Scientist: The target is the catalytic domain of a Paenibacillus dual specificity phosphatase: MNEKPYHALVPNLYMCGAQEVNQLIQEQGIDVVVDLRAEIDPAELAPLNITRIHAPLEDHSMGMEESQMKEAIHAVVTHHQSGKKVAFHCGAGRGRTGAVAVGTLMELGLASDIDHALSIAREARSVLKMNEAQRATLMRLYP

The starting design is a minibinder of 63 residues: SKEEIIERIEKEVEILKQEIKEAIKDVKKLPKEERKDYILYALDIFNSIIALIKKLLKKLAKQ

Predicted structure:
């Protein structure tokens, strides 16, 4: 069985890296993409046939504001709860994607704490990581 | 403003330097079999910061 380069966090909610977005859209019928990259200009990207939401997060901890993390999580959760098929991604689909996956599980009430959420998320996508600053931000959002 | 963009670029360059230093320290602490995965993760972070610096330089050029 070939391992896919994208993974479902829960049914109809997917994670990937930027290079797998088009494959994921085509294969799973994605309705909404949440792009987490602060380093891109959406105007310079090739258009998608579907809704792209830019919820920018920096990949390091020094400048990340709690409100940016909350907005990214909210964008993912709101569209997912409206019944849409959602994909969220950063560049590699490891760090920022991992932090948002953790926050999404917490927001949906599917994990008891940040560590439990990370464990669930990594079972779905084993390469996910979360740095100390991302963890601290999530601890403040979900005490 | 132009000055704010320059200050932001300088901050991102310093952050990149700090991230590289920390990555070197952290990889040495890891078991040998975990180092490749960690290096790939660290490189993703470096690439994201470099891309942000490029974006800011493009904005500066338009000032």
């Amino acid at each position: 069985m070939n391992e896919k380069p994208y993974h479902a966090l829960v049914p109809n909610l997917y994670m990937c890296g930027a290079q797998e977005v088009n494959q994921l859209i085509q294969e799973q019928g994605i309705d909404v993409v949440v792009d987490l990259r602060a380093e891109i200009d959406p105007a310079e990207l090739a258009p998608l046939n579907i809704t792209r939401i830019h919820a920018p997060l920096e990949d390091h901890s020094m400048g990340m504001e709690e409100s940016q993390m909350k907005e990214a999580i909210h964008a993912v959760v709101t569209h997912h709860q409206s019944g849409k098929k959602v994909a969220f991604h950063c560049g590699a689909g490891r760090g920022r994607t991992g932090a948002v996956a953790v926050g999404t599980l917490m927001e949906l009430g599917l994990a008891s704490d940040i560590d439990h959420a990370l464990s669930i998320a990594r079972e779905a996508r084993s390469v996910l990581k979360m740095n100390e600053a991302q963890r601290a931000t999530l601890m403040r959002l979900y005490p | 403003s132009k000055e704010e963009i320059i200050e932001r670029i300088e901050k991102e360059v310093e952050i990149l330097k700090q991230e590289i230093k920390e990555a070197i320290k952290d990889v040495k602490k890891l078991p040998k079999e975990e180092r490749k995965d960690y290096i790939l993760y660290a490189l993703d972070i470096f690439n994201s910061i470099i891309a942000l610096i490029k974006k800011l330089l493009k904005k500066l050029a338009k000032q």

How does it sit on the target?

Colleague: The structures and binding effects here all come from computational prediction, not laboratory measurement. On the binder's first helix, Arg8 forms a salt bridge with target Glu58, while Glu12 lies near that same negative charge. Binder Ile15 rests against target His60 and Met62, and binder Glu19 also meets His60.

On the second helix, Asp37 and Tyr41 meet target Lys129, Asp44 pairs with target Arg94, and Ile45 and Ser48 contact target Asp59. Binder Ala51, Leu52 and Lys55 gather around target Glu39.

Scientist: Taking that as the working design, does mutating binder isoleucine 45 to valine make it bind more tightly?

Colleague: No, it is predicted to bind about as tightly. Valine, one carbon shorter, still rests against target Asp59. Binder Ser48 loses its hydrogen bonds to target Asp59 and Arg96, apparently at little cost. Isoleucine stays.

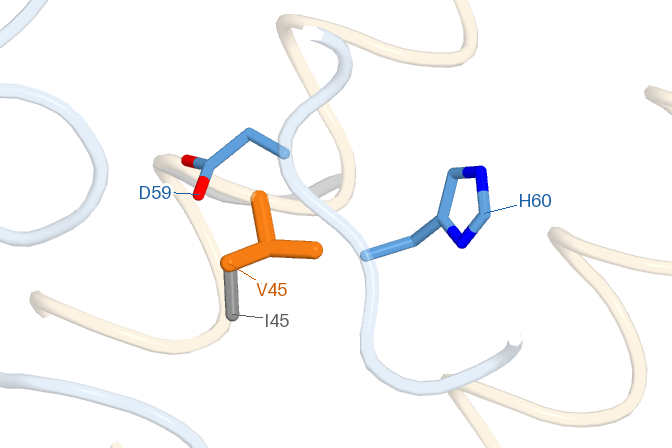
Isoleucine 45 to valine beside target Asp59 and His60, with the old side chain gray, the new one orange and target residues blue. Only one of the repeated predictions is pictured each time, with dashes for its possible hydrogen bonds; the description keeps to bonds found in a majority of the models.

Scientist: Which way does affinity move with leucine 52 to asparagine?

Colleague: Downward, in the prediction. Leucine lies against target Glu39, whereas asparagine cannot be placed with confidence. Glutamate has a hydrocarbon stem beneath its charge, which probably suits a nonpolar neighbour, and leucine is kept.

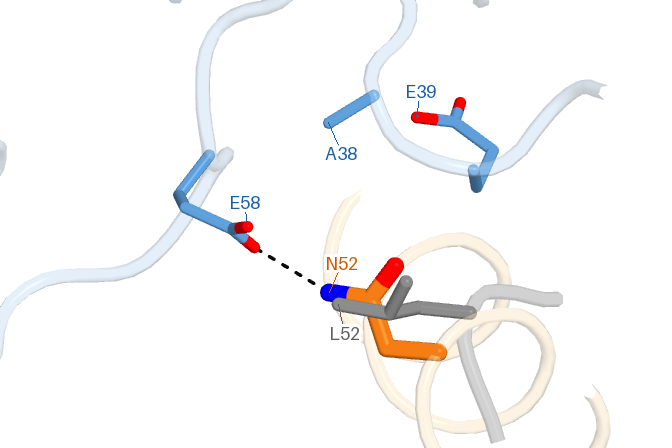
Leucine 52 to asparagine, near target Ala38, Glu39 and Glu58.

Scientist: Does lysine 58 to serine impair binding?

Colleague: No, predicted binding is left intact. Neither side chain makes a lasting contact with the target in this design, so there seems little to lose. The working design keeps lysine.

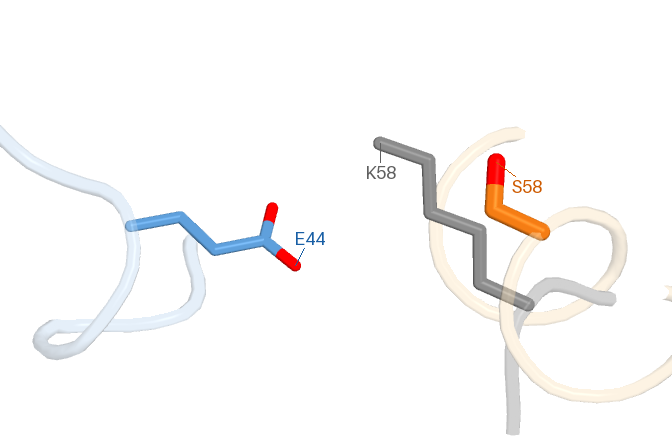
Lysine 58 to serine, with target Glu44.

Scientist: How do aspartate 37 to glutamate and lysine 55 to tryptophan together affect recognition of the target?

Colleague: Recognition is predicted to suffer. Binder Glu37 preserves the salt bridge to target Lys129. Tryptophan, however, trades lysine's hydrogen bonds to the backbone of target Ala38 and Ile40, and its packing against Glu39 and Ile40, for contact with target Asp41.

Binder Tyr41 and Ile45 gain contacts with target Asn131 and His60, respectively. The bulky ring may fit poorly, but neither mutation can be blamed alone, and both are dropped.

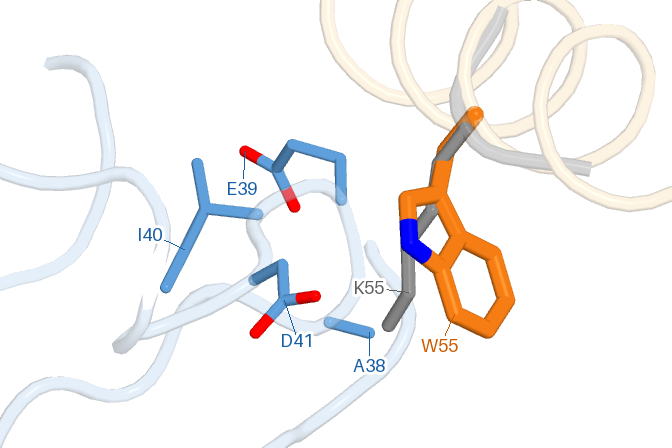
Lysine 55 to tryptophan, beside target Ala38, Glu39, Ile40 and Asp41.

Scientist: Is the lysine 32 to proline variant worse at binding than the working design?

Colleague: No, they are computed to be comparable. Neither residue holds a contact with the target. Proline can disrupt a helix, but seems tolerated this early in the second one. It is not carried forward.

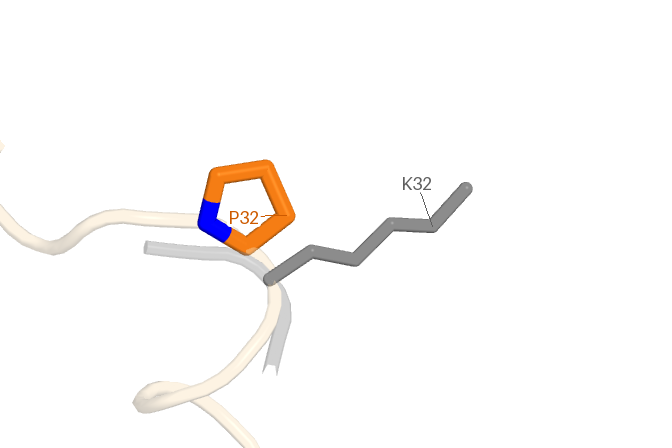
Lysine 32 to proline, with no target residue near enough to draw.

Scientist: Does lysine 55 to leucine make binding tighter or looser?

Colleague: Tighter, according to the prediction. Leucine gives up the hydrogen bonds to the target backbone but still nestles against target Glu39 and Ile40. It plausibly covers this loop without the cost of stripping water from a charged group. This becomes the working design.

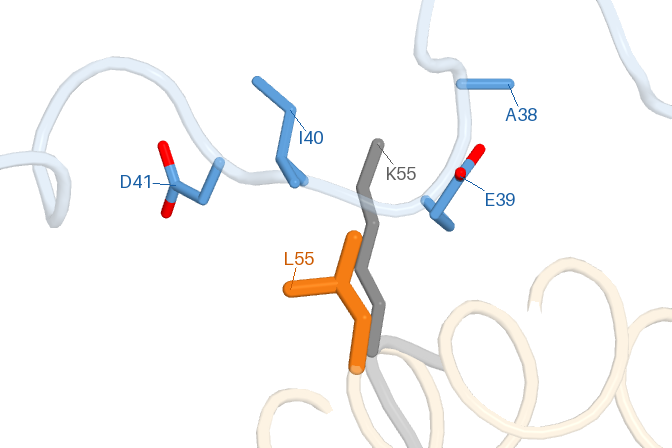
Lysine 55 to leucine, beside target Ala38, Glu39, Ile40 and Asp41.

Scientist: Does the leucine 55 to asparagine variant bind more tightly than that?

Colleague: No, less tightly, as modelled. Asparagine makes a hydrogen bond to the backbone of target Glu39 but loses leucine's packing against Glu39 and Ile40. Nonpolar contact appears to be worth more here than a hydrogen bond that water could also supply. Leucine remains.

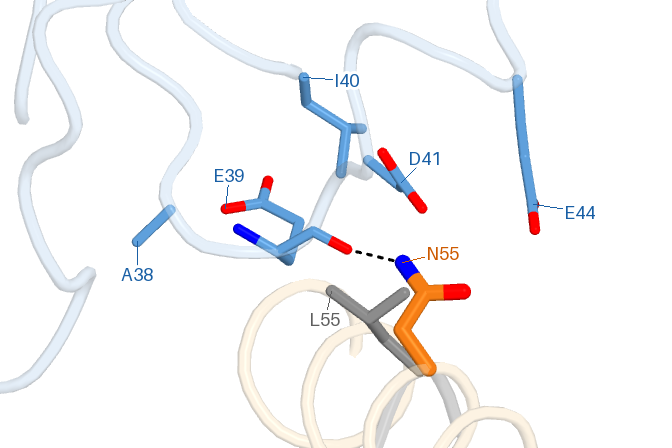
Leucine 55 to asparagine, with target Ala38 through Asp41 and Glu44.

Scientist: Where does affinity go with glutamine 18 to glutamate?

Colleague: It is expected to stay about where it is. The two side chains have similar shapes and both lean on target Met62, so the added charge seems to matter little. Glutamine is retained.

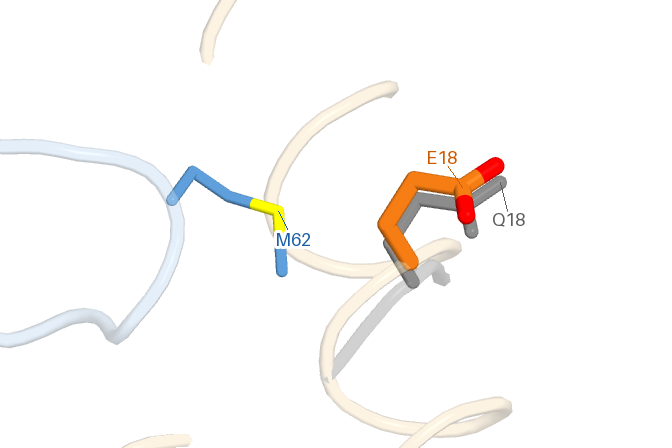
Glutamine 18 to glutamate, next to target Met62.

Scientist: Is binding impaired by alanine 51 to lysine?

Colleague: No, modelled binding is essentially unchanged. Lysine touches target Glu39 as alanine does, but no salt bridge appears. Placing opposite charges near each other does not ensure that they pair. The working design keeps alanine.

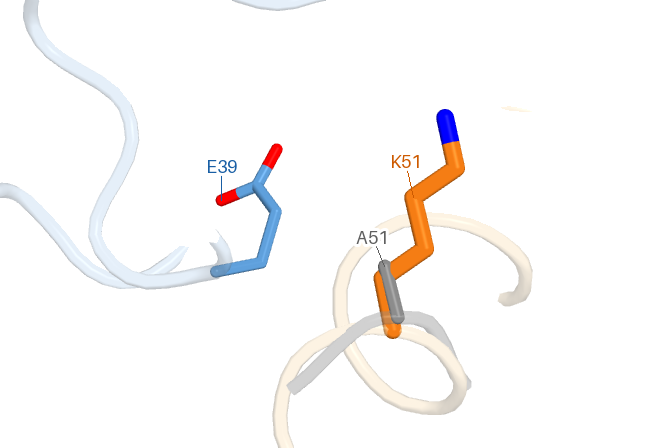
Alanine 51 to lysine, next to target Glu39.

Scientist: What does aspartate 44 to tyrosine do to recognition?

Colleague: Recognition suffers in the prediction. Aspartate contacts target Ala92 and forms a salt bridge with Arg94. Tyrosine loses that bridge, while hydrogen bonding to target Arg96 and the backbone of Gly91 and Ala92.

Its neighbours rearrange too: binder Asp37 switches from target Lys129 to Arg94, binder Tyr41 gains target Arg94 and Gly95, and binder Ser48 lets go of target Asp59. A small acid probably suits this arginine-rich site better than a large ring, and aspartate stays.

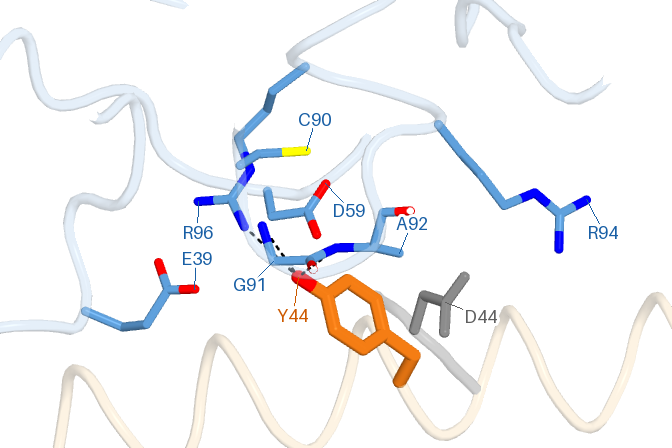
Aspartate 44 to tyrosine, among target residues including Gly91, Ala92, Arg94 and Arg96.

Scientist: Is a variant with lysine 32 to glutamate and leucine 55 to lysine a worse binder?

Colleague: Yes, it is predicted to be worse. Binder position 32 stays out of steady contact, while Lys55 recovers its hydrogen bonds to the backbone of target Ala38 and Ile40. Since this undoes a mutation that helps on its own, losing leucine is the likely cause. Neither is adopted.

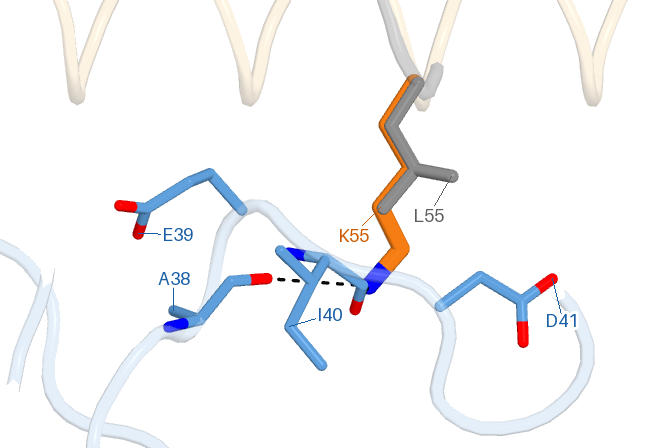
Leucine 55 to lysine, beside target Ala38, Glu39, Ile40 and Asp41.

Scientist: With glutamate 19 to valine and aspartate 37 to lysine, is binding tighter or looser?

Colleague: Looser, by the prediction. In the working design, Glu19 lies against target His60 and Ser61 and hydrogen bonds to the serine's side chain and backbone. Valine only grazes them. Binder Lys37 loses aspartate's salt bridge to target Lys129, as expected from reversing the charge.

Binder Ile49 gains contact with target His60, while binder Gln18 leaves target Met62. Either lost polar interaction could explain the decline, and both mutations are discarded.

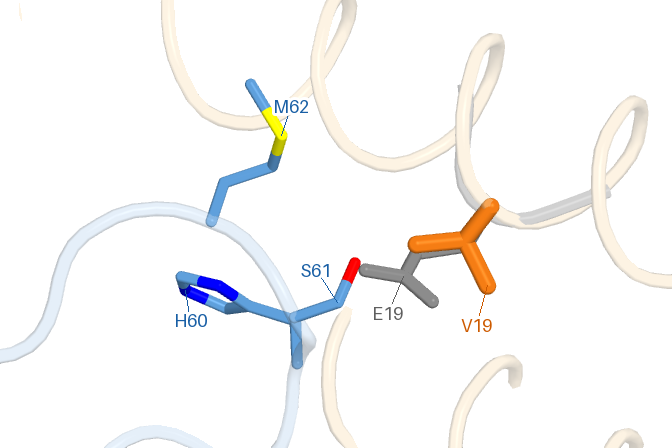
Glutamate 19 to valine, near target His60, Ser61 and Met62.

Scientist: Does tyrosine 41 to isoleucine with isoleucine 49 to leucine tighten binding?

Colleague: No, computed binding is about as tight as before. Isoleucine keeps tyrosine's contact with target Lys129. Binder Leu49 settles against target His60, which Ile49 only brushes, and binder Ile45 joins it there, but binder Asp44 loses its packing with target Ala92. These changes may offset each other, and the working design stands.

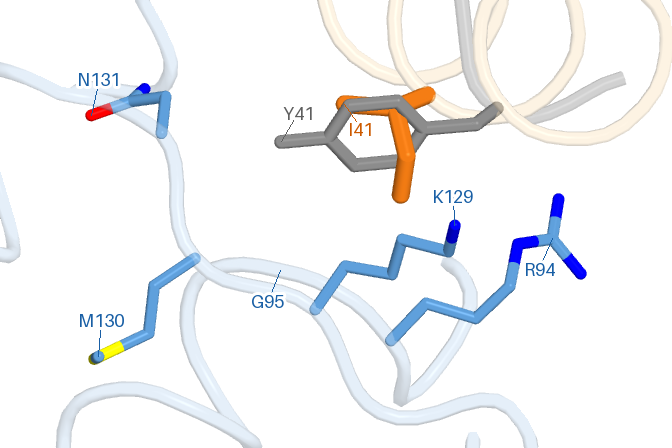
Tyrosine 41 to isoleucine, with target Arg94, Gly95 and Lys129 through Asn131.

Scientist: Which direction does affinity take with glutamate 12 to tyrosine and tyrosine 41 to tryptophan?

Colleague: Upward, as modelled. Binder Tyr12 replaces a likely repulsion from target Glu58 with packing and a hydrogen bond. The larger ring of binder Trp41 extends beyond target Lys129 to Met130 and Asn131.

Binder Ile45 and Ile49 also gain target His60, and binder Leu52 gains target Ala38, although binder Arg8 and Ser48 release target Glu58 and Asp59, respectively. Both mutations make chemical sense, but their shares cannot be separated. Both enter the working design.

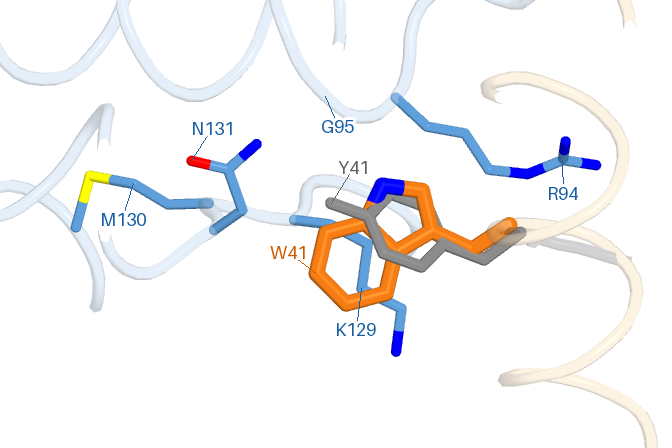
Tyrosine 41 to tryptophan, with target Arg94, Gly95 and Lys129 through Asn131.

Scientist: Does tryptophan 41 to glutamine impair binding?

Colleague: Yes, predicted binding is severely impaired. Glutamine still reaches target Lys129 but loses Met130 and Asn131. Tyrosine and isoleucine also lie only against Lys129, so glutamine's polarity and flexibility may add to the cost of reduced coverage. Tryptophan stays.

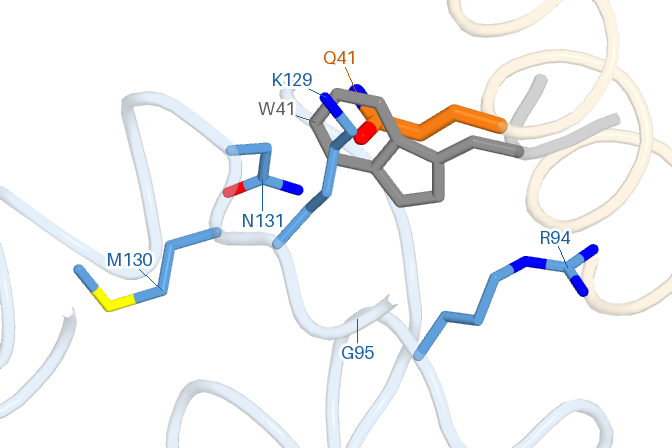
Tryptophan 41 to glutamine, with target Arg94, Gly95 and Lys129 through Asn131.

Scientist: How does recognition respond to alanine 51 to glycine?

Colleague: It is predicted to improve. Without alanine's methyl group, the position hardly meets target Glu39, while binder Leu40 gains contact with target Arg94. The helix may settle differently, but lysine is tolerated here too, so simple crowding is doubtful and the contacts do not fully explain the gain. Glycine joins the working design.

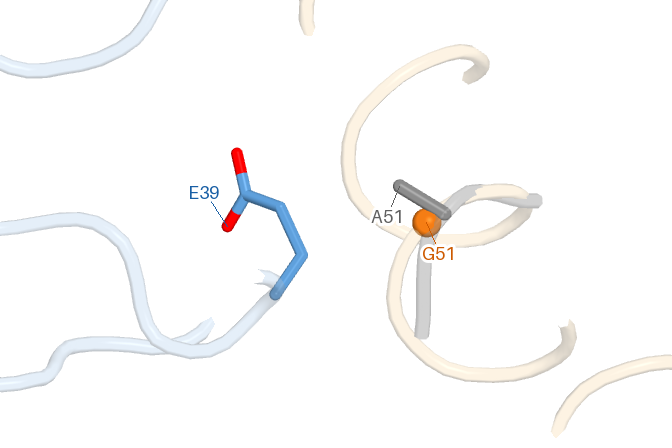
Alanine 51 to glycine, next to target Glu39.

Scientist: Is the variant with aspartate 37 to glutamate and serine 48 to glutamate worse at binding?

Colleague: Yes, far worse in the prediction. Binder Asp37 now pairs with target Arg94, and Glu37 loses that bridge. Binder Ser48 only skims target Glu39, Asp59 and Arg96. Glu48 presses in, gaining a salt bridge to Arg96 and a hydrogen bond to the Asp59 backbone, but bringing its charge close to both target acids.

Binder Glu19, Leu40 and Trp41 each lose some packing as well. Repulsion and the lost bridge may both contribute, and neither mutation is kept.

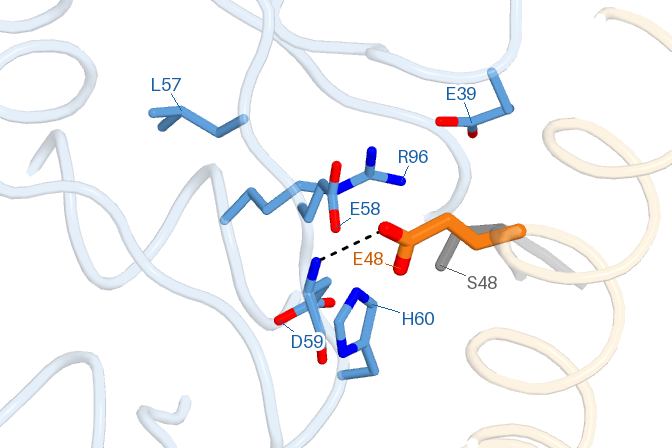
Serine 48 to glutamate, among target residues including Glu39, Glu58, Asp59 and Arg96.

Scientist: Which design comes out best overall?

Colleague: The one combining glutamate 12 to tyrosine, tyrosine 41 to tryptophan, alanine 51 to glycine and lysine 55 to leucine. It is predicted to bind far better than the start, with a confidently modelled interface. Its sequence is: SKEEIIERIEKYVEILKQEIKEAIKDVKKLPKEERKDYILWALDIFNSIIGLIKLLLKKLAKQ

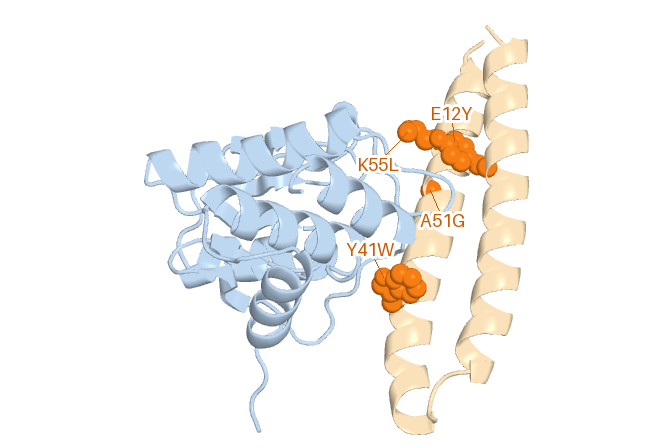
The final complex, with the target pale blue, the binder pale orange and side chains that differ from the start as orange spheres.

Scientist: What does this target want from a binder?

Colleague: The predictions favor nonpolar coverage of its loops, even around charged residues. That means binder Trp41 against target Arg94, Lys129 and Asn131, and binder Leu52 and Leu55 along target Ala38 to Asp41. Binder Ile15, Ile45 and Ile49 surround target His60, and glycine is preferred at binder position 51.

The favored polar contacts join binder Tyr12 to target Glu58, binder Glu19 to target Ser61, binder Asp37 to target Arg94, and binder Asp44 to the backbone of target Ala92, though the evidence for the first three comes from paired mutations.

The predictions argue against polar amides at binder positions 41, 52 and 55, lysine at 55, tyrosine at 44 and, less certainly, an acid at 48. An added hydrogen bond seems a poor trade when it costs good packing or an existing salt bridge.